The target is a bacterial magnesium transporter.

Target sequence: MPGLTARLDKLVYHYGGKCLPPGKPHAFVYFITLRNISDHTVTLLGRKWVIAQADGNRLVVEGDKIVGETPRLAPGEEFSYNSYHVTGIDAVAHGSFHGIDEQGRRVFTVLPPFAMQIPAGSPDPSCSYDNDGDEPGYSPS

Starting minibinder sequence: MEDLVEEYKTKNKVYLIIPIATYRRLGGEPKKKKYLVINSDGKIMELDGNATLEEVKEYLEKLK

Folding the sequences together gives this model.
Amino acid sequence: MPGLTARLDKLVYHYGGKCLPPGKPHAFVYFITLRNISDHTVTLLGRKWVIAQADGNRLVVEGDKIVGETPRLAPGEEFSYNSYHVTGIDAVAHGSFHGIDEQGRRVFTVLPPFAMQIPAGSPDPSCSYDNDGDEPGYSPS
Amino acid sequence: MEDLVEEYKTKNKVYLIIPIATYRRLGGEPKKKKYLVINSDGKIMELDGNATLEEVKEYLEKLK
């Protein structure tokens, strides 16, 4: 019996051009809602993303917390957030979320996959620039 | 939603500002809001979650 659900509420495309990392001028802002559909309190602990790129490569990002939070959800409560992914090519996002309930049981849910398709006529994503500073790298939440 | 993603120009660089927010439910008041800032050299910065958009812009005006 599922205790947690996830849904994509909205996906917004923005062409960032040279405001974005070299070779990755396309930003996708995704909005997600997680709902506790169980009879127990659930604490969300982390997420995993698998980004299947159109060239056949995959990015795997896994980490603790969701945008810096571990929300504690009573039965029926929701947690909504947005985050982003930057890319140079089309991709399909595969997200999953995990947590623990008040009885110490693990809970897990999988977001239905969604496409991040670059709109036709977008500028060339081929520009590559690997001069970076000391800033933290990109990590989807 | 495109009005929430903003290109911001200082005398030194161009930035893309992406608001990142959490909610108890979508459409309510944000529980926490912070800004992802990407500069024209492709560097990515996440600024403190306590800063307002105005404070973020003031901070960017002071960078080289």
């Amino acid at each position: 019996m599922p205790g947690l659900t996830a849904r994509l509420d909205k996906l917004v495309y923005h062409y960032g051009g040279k405001c974005l990392p070299p070779g990755k001028p396309h930003a996708f802002v995704y909005f997600i809602t997680l709902r506790n559909i169980s009879d127990h309190t659930v604490t969300l602990l982390g997420r995993k993303w698998v980004i299947a790129q159109a060239d056949g490569n995959r990015l795997v990002v896994e980490g603790d917390k969701i945008v810096g939070e571990t929300p504690r959800l009573a039965p029926g409560e929701e947690f909504s957030y947005n985050s982003y992914h930057v890319t140079g090519i089309d991709a399909v996002a595969h997200g999953s979320f995990h947590g623990i309930d008040e009885q110490g049981r693990r809970v897990f849910t999988v977001l239905p996959p969604f496409a991040m398709q670059i709109p036709a006529g977008s500028p060339d994503p081929s520009c590559s620039y690997d001069n970076d500073g000391d800033e933290p790298g990109y990590s989807p939440s | 939603m495109e009005d929430l993603v903003e290109e911001y120009k200082t005398k030194n660089k161009v930035y893309l500002i992406i608001p990142i927010a959490t909610y108890r439910r979508l459409g309510g008041e944000p529980k926490k809001k912070k800004y992802l800032v990407i500069n024209s050299d492709g560097k990515i910065m996440e600024l403190d979650g306590n800063a307002t958009l105005e404070e973020v812009k003031e901070y960017l005006e002071k960078l080289k």

All structures and outcomes here are computed predictions, and none has been measured experimentally.

What happens when the binder takes two leucines, S40L/G42L? The mutant underperforms the starting design by a wide margin in silico. Binder S40, in a loop, only grazes target K18 and C19, while G42, in the fourth strand, grazes target P21. The mutant cannot be placed reliably on the target. Leucine may be too bulky here, or the fold may need a flexible glycine, but neither replacement is tested alone.

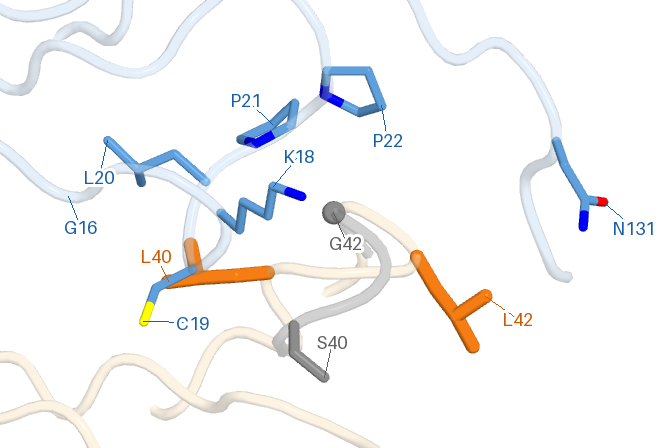
S40L/G42L laid onto the earlier design's pose near target K18, C19 and P21, with old side chains gray, new ones orange and target residues blue. Here and below, any dashes link polar atoms that lie close in one sampled model; the text goes by what most predictions agree on, which may be fewer bonds.

Does G28K/I44T change the picture? It performs about as well in silico as the starting design, which remains the incumbent, the best design so far. Binder loop position 28 makes no lasting contact as glycine or lysine. Binder I44 brushes target Y84 and P136, whereas threonine hydrogen-bonds to the backbone of target G137. A new hydrogen bond, then, need not bring a net gain.

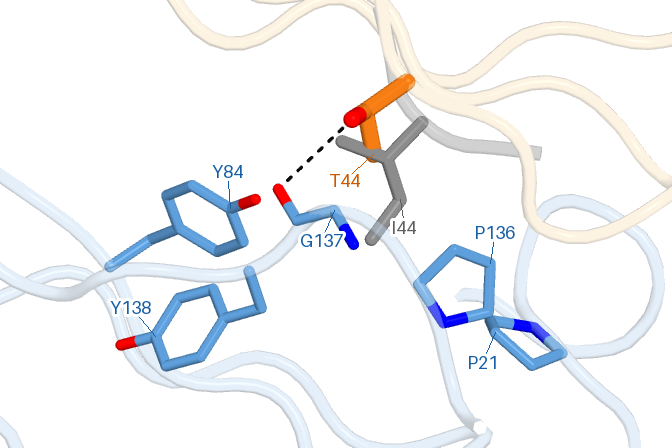
I44T shown with target Y84, P136 and G137.

How does L26Q/G42T fare? This pair is expected to reduce affinity and is dropped. Binder L26 rests against target D9 and makes a backbone hydrogen bond to target S80, but the mutant has no dependable pose to compare. Both mutants that replace binder G42 have lost ground, which hints that the glycine matters, although each carries a second replacement.

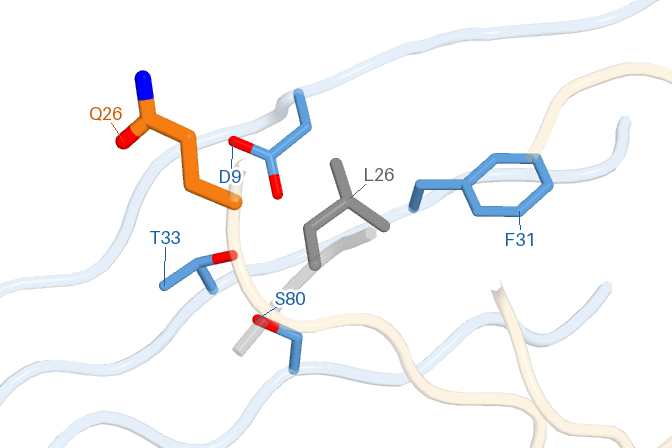
L26Q overlaid on the earlier design's pose, beside target D9, F31, T33 and S80.

What does E7N do in the binder's first strand? It is expected to enhance affinity greatly, and the mutant becomes the incumbent. The glutamate hardly reaches target H14 and Y15. Asparagine hydrogen-bonds to H14 and to the backbone of Y15, and settles against target G16 and C19, though binder L16 loses its own contact with C19. A shorter, neutral amide that can both donate and accept hydrogen bonds probably fits this stretch of backbone better than a long acid.

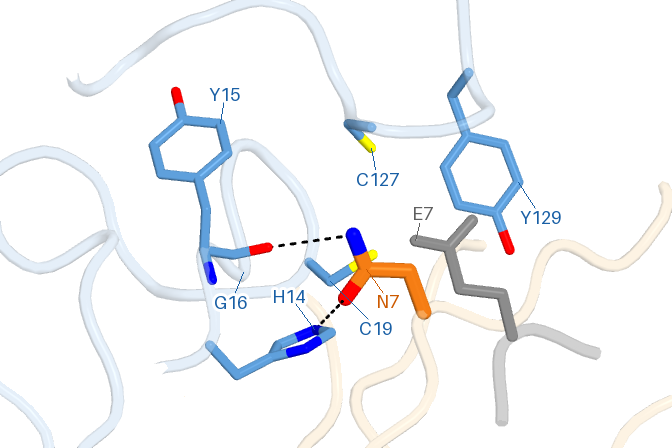
E7N among target H14, Y15, G16 and C19.

With N7 in place, what comes of N7D/T22I? The mutant underperforms badly in silico. In the incumbent, binder T22 hydrogen-bonds to target E69 and lies against target V67, E69 and F79. Isoleucine lacks the hydroxyl for that bond, and aspartate lacks the hydrogen-bond donor of the N7 side chain. Either loss could matter, and with no trustworthy pose for the mutant the contacts cannot separate them.

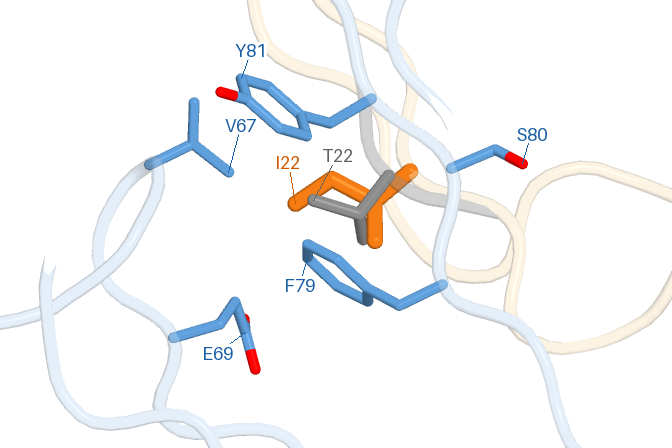
T22I next to target V67, E69 and F79.

And if the binder receives V5I/T22R? A large reduction in affinity is expected, so the incumbent stays. Binder V5 sits against target H14, and isoleucine enlarges it by one carbon. Arginine at binder position 22 might seem a natural partner for target E69, yet no convincing complex emerges. Its length may be hard to accommodate where threonine fits, though V5I could share the blame.

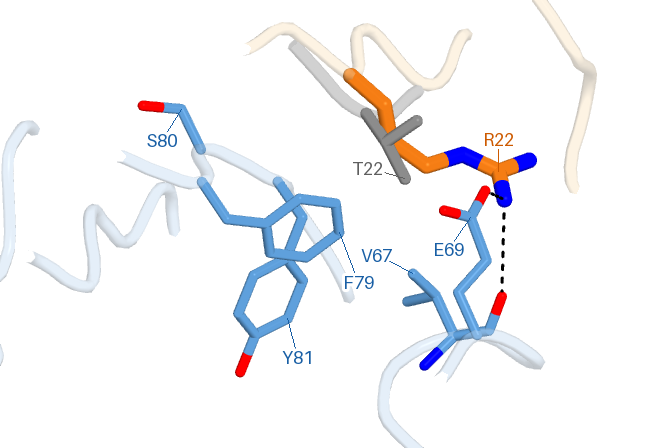
T22R with target V67, E69, F79 and Y81.

What is the effect of I20Q/A21T in the binder's second strand? This mutant outperforms the incumbent in silico, and both replacements are carried forward. Glutamine keeps isoleucine's contact with target V67 and adds a hydrogen bond to the backbone of target N82. Binder T21 retains one backbone hydrogen bond to N82, though alanine's backbone-to-backbone pairing with it is lost. Binder R24 also gains a bond to the backbone of target R72. The new polar contacts plausibly help, but the credit belongs to the pair.

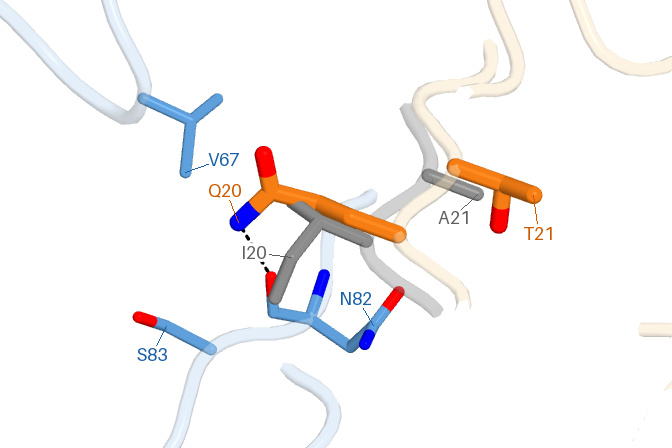
I20Q/A21T alongside target V67, N82 and S83.

Do two arginines, K9R/V14R, make a difference? Predicted affinity is essentially unchanged, and neither is kept. Binder V14 touches target C19, and arginine extends that contact to target K18, while binder S40 gains a backbone pairing with C19. At binder position 9, a faint contact with target Y129 disappears. The added contacts do not translate into a better design.

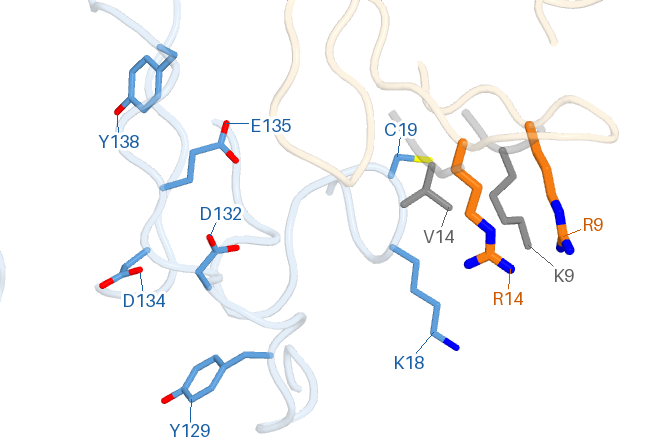
V14R and K9R, with target residues including K18, C19 and Y129.

Where does V14G/K34W lead? It is expected to enhance affinity, making this mutant the new incumbent. Glycine gives up most of valine's contact with target C19, although binder S40 now leans on that residue. In the binder's third strand, K34 has no stable partner, whereas tryptophan covers target V67, which binder Q20 ceases to touch. Burying a hydrophobic side chain under a broad ring is a reasonable explanation, but the glycine may contribute too.

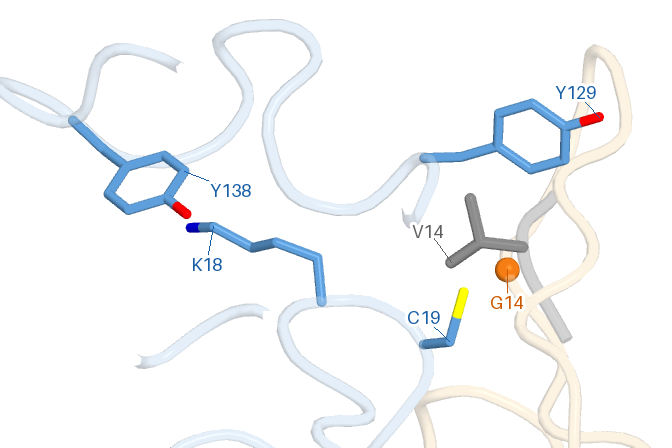
V14G near target K18, C19, Y129 and Y138.

How does the binder respond to N7D/I38V? The mutant underperforms in silico and is set aside. Aspartate still hydrogen-bonds to target H14 and picks up target C127, but it loses the bond to the backbone of target Y15 and the contacts with G16 and C19. Valine at binder position 38 keeps target Y84 and adds target L20. Both mutants containing N7D fall behind, suggesting that the amide is valuable, although neither isolates it.

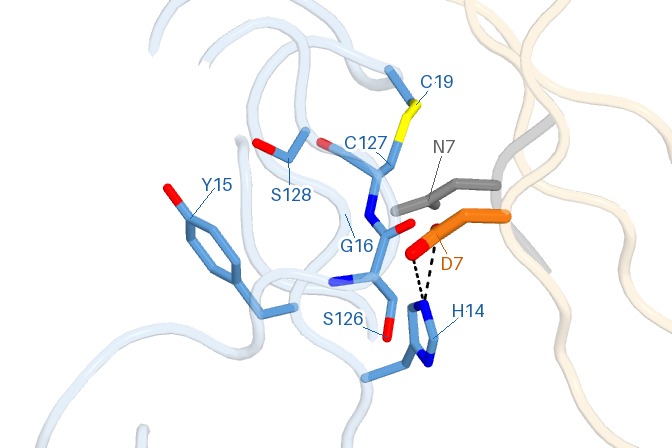
N7D surrounded by target H14, Y15, G16, C19 and C127.

What about P19L/N39S? Together they outperform the incumbent in silico, and both are adopted. The local contacts do not explain why: binder position 19 makes a backbone hydrogen bond to target N82 either way, and position 39 still only skims target C19 and P21. Elsewhere, binder V5 gains target V29 and binder I38 gains target L20. Removing a proline from a strand might let the sheet settle more comfortably, but that is conjecture.

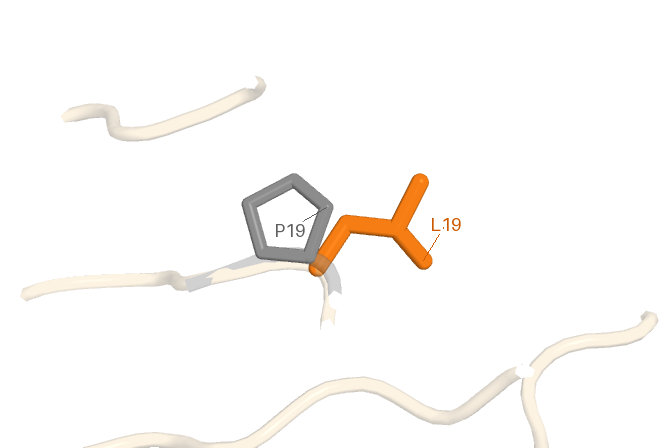
P19L, with no target residue near enough to be drawn.

Does V5E/K9Q shift the balance? The mutant draws level in silico, leaving the incumbent in place. Glutamate at binder position 5 meets target H14 and V29 just as valine does. Binder K9 has only a glancing contact with target C127, whereas glutamine lies against C127 and S128 and hydrogen-bonds to the S128 backbone. A charge beside hydrophobic V29 could offset that gain, or both replacements could simply be neutral.

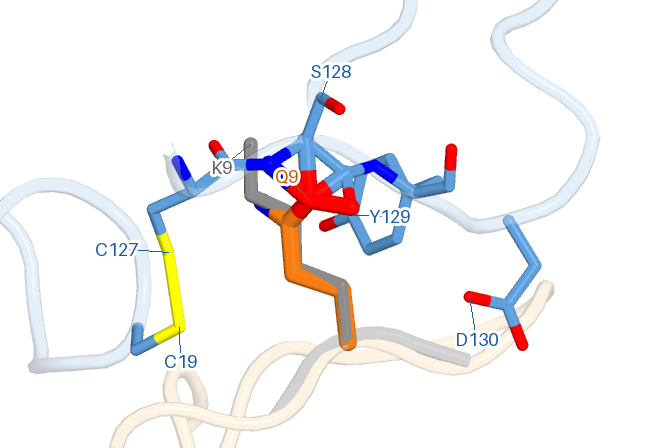
K9Q beside target C127, S128 and Y129.

What follows from E2Q/K9I? No real change in affinity is expected, and the pair is not retained. Binder position 2 remains at the fringe of target F31, while isoleucine at position 9 contacts target C19 and C127. Arginine, glutamine and isoleucine have now all appeared at position 9 in mutants that tie, so the site seems tolerant.

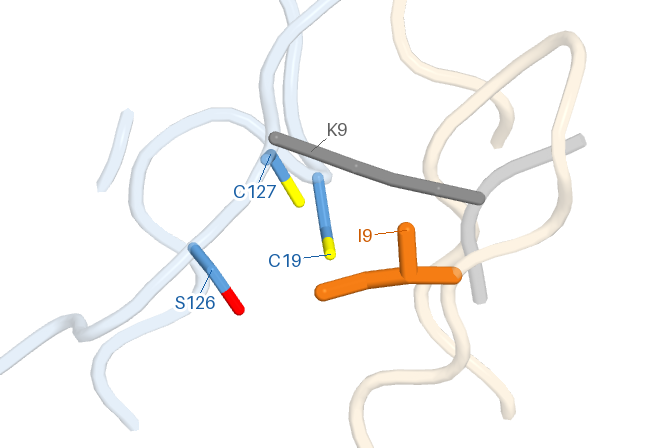
K9I with target C19, S126 and C127.

How does T22H/I38L compare? It is expected to reduce affinity, so the incumbent holds. Histidine at binder position 22 spreads across target V67, E69, F79 and Y81, but threonine's hydrogen bond to E69 is gone. Leucine at binder position 38 touches target L20 and Y84, as isoleucine does. Every mutant that replaces T22 has underperformed, always with a second replacement, which suggests that a small hydroxyl suits this spot better than broader contact.

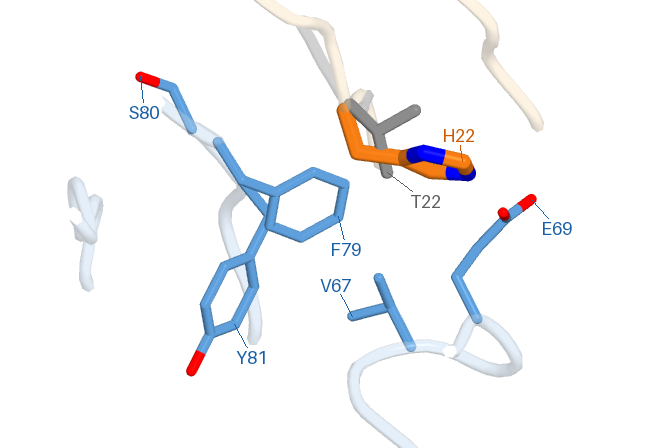
T22H against target V67, E69, F79 and Y81.

What does L26S do on its own? It matches the incumbent in silico and is not carried forward. By this stage, the binder's loop leucine only brushes target G76 and E77, and serine brushes E77. Trading a hydrophobic side chain for a small polar one probably costs little because so little of it meets the target.

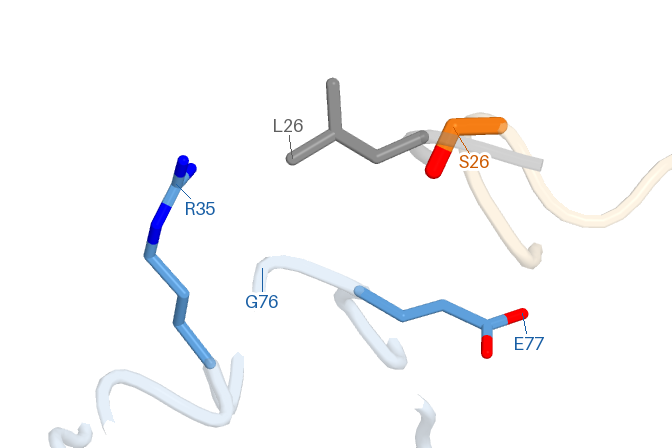
L26S near target R35, G76 and E77.

What happens with L16W/T21H? The mutant underperforms severely in silico. Binder L16 nestles against target H14 and L20, and binder T21 by now hydrogen-bonds to target N82 through both backbone and side chain. With the two rings introduced, the binder has no reliable placement. Crowding at either second-strand position is a plausible cause.

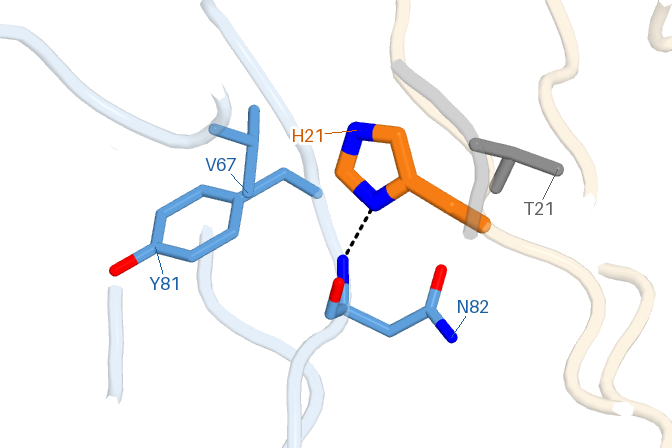
T21H shown with target V67, Y81 and N82.

The best design overall is therefore the incumbent established by P19L/N39S. It carries E7N/V14G/P19L/I20Q/A21T/K34W/N39S, far outperforms the starting design in silico, and has a confidently predicted interface.

Final binder sequence: MEDLVENYKTKNKGYLIILQTTYRRLGGEPKKKWYLVISSDGKIMELDGNATLEEVKEYLEKLK

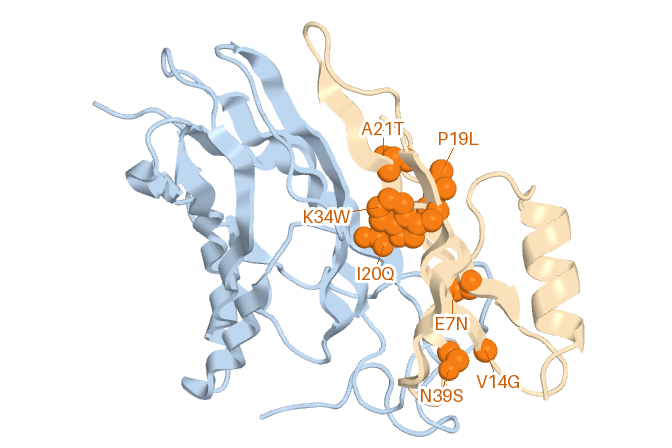
The whole final complex, with the target pale blue, the binder pale orange and the side chains that differ from the start as orange spheres.

What, then, does this target want from a binder? The predictions favor asparagine at binder position 7, where it hydrogen-bonds to target H14, S126 and the Y15 backbone. This is the only gain traced to a single replacement. They also favor a second strand whose backbone bonds to target N82 and S80 through binder positions 19, 21 and 23. Its side chains supply further polar links: binder Q20 and T21 to target N82, binder T22 to target E69, and binder R24 in a salt bridge with target E77.

Hydrophobic contacts complete the modelled interface. Binder V5 meets target H14 and V29, binder L16 meets target H14 and L20, binder I18, L36 and I38 gather at target Y84, and binder W34 covers target V67. Of these contact residues, I18, Y23, R24 and L36 are never varied, so their importance is inferred from the structure alone.

The predictions argue against an acid at binder position 7 and, less certainly because those replacements come in pairs, against larger side chains at 22, rings at 16 and 21, and added bulk at 40 and 42. Binder positions 2, 9, 28 and 44 appear tolerant, and extra contacts at 9 or 44 bring no expected gain in affinity.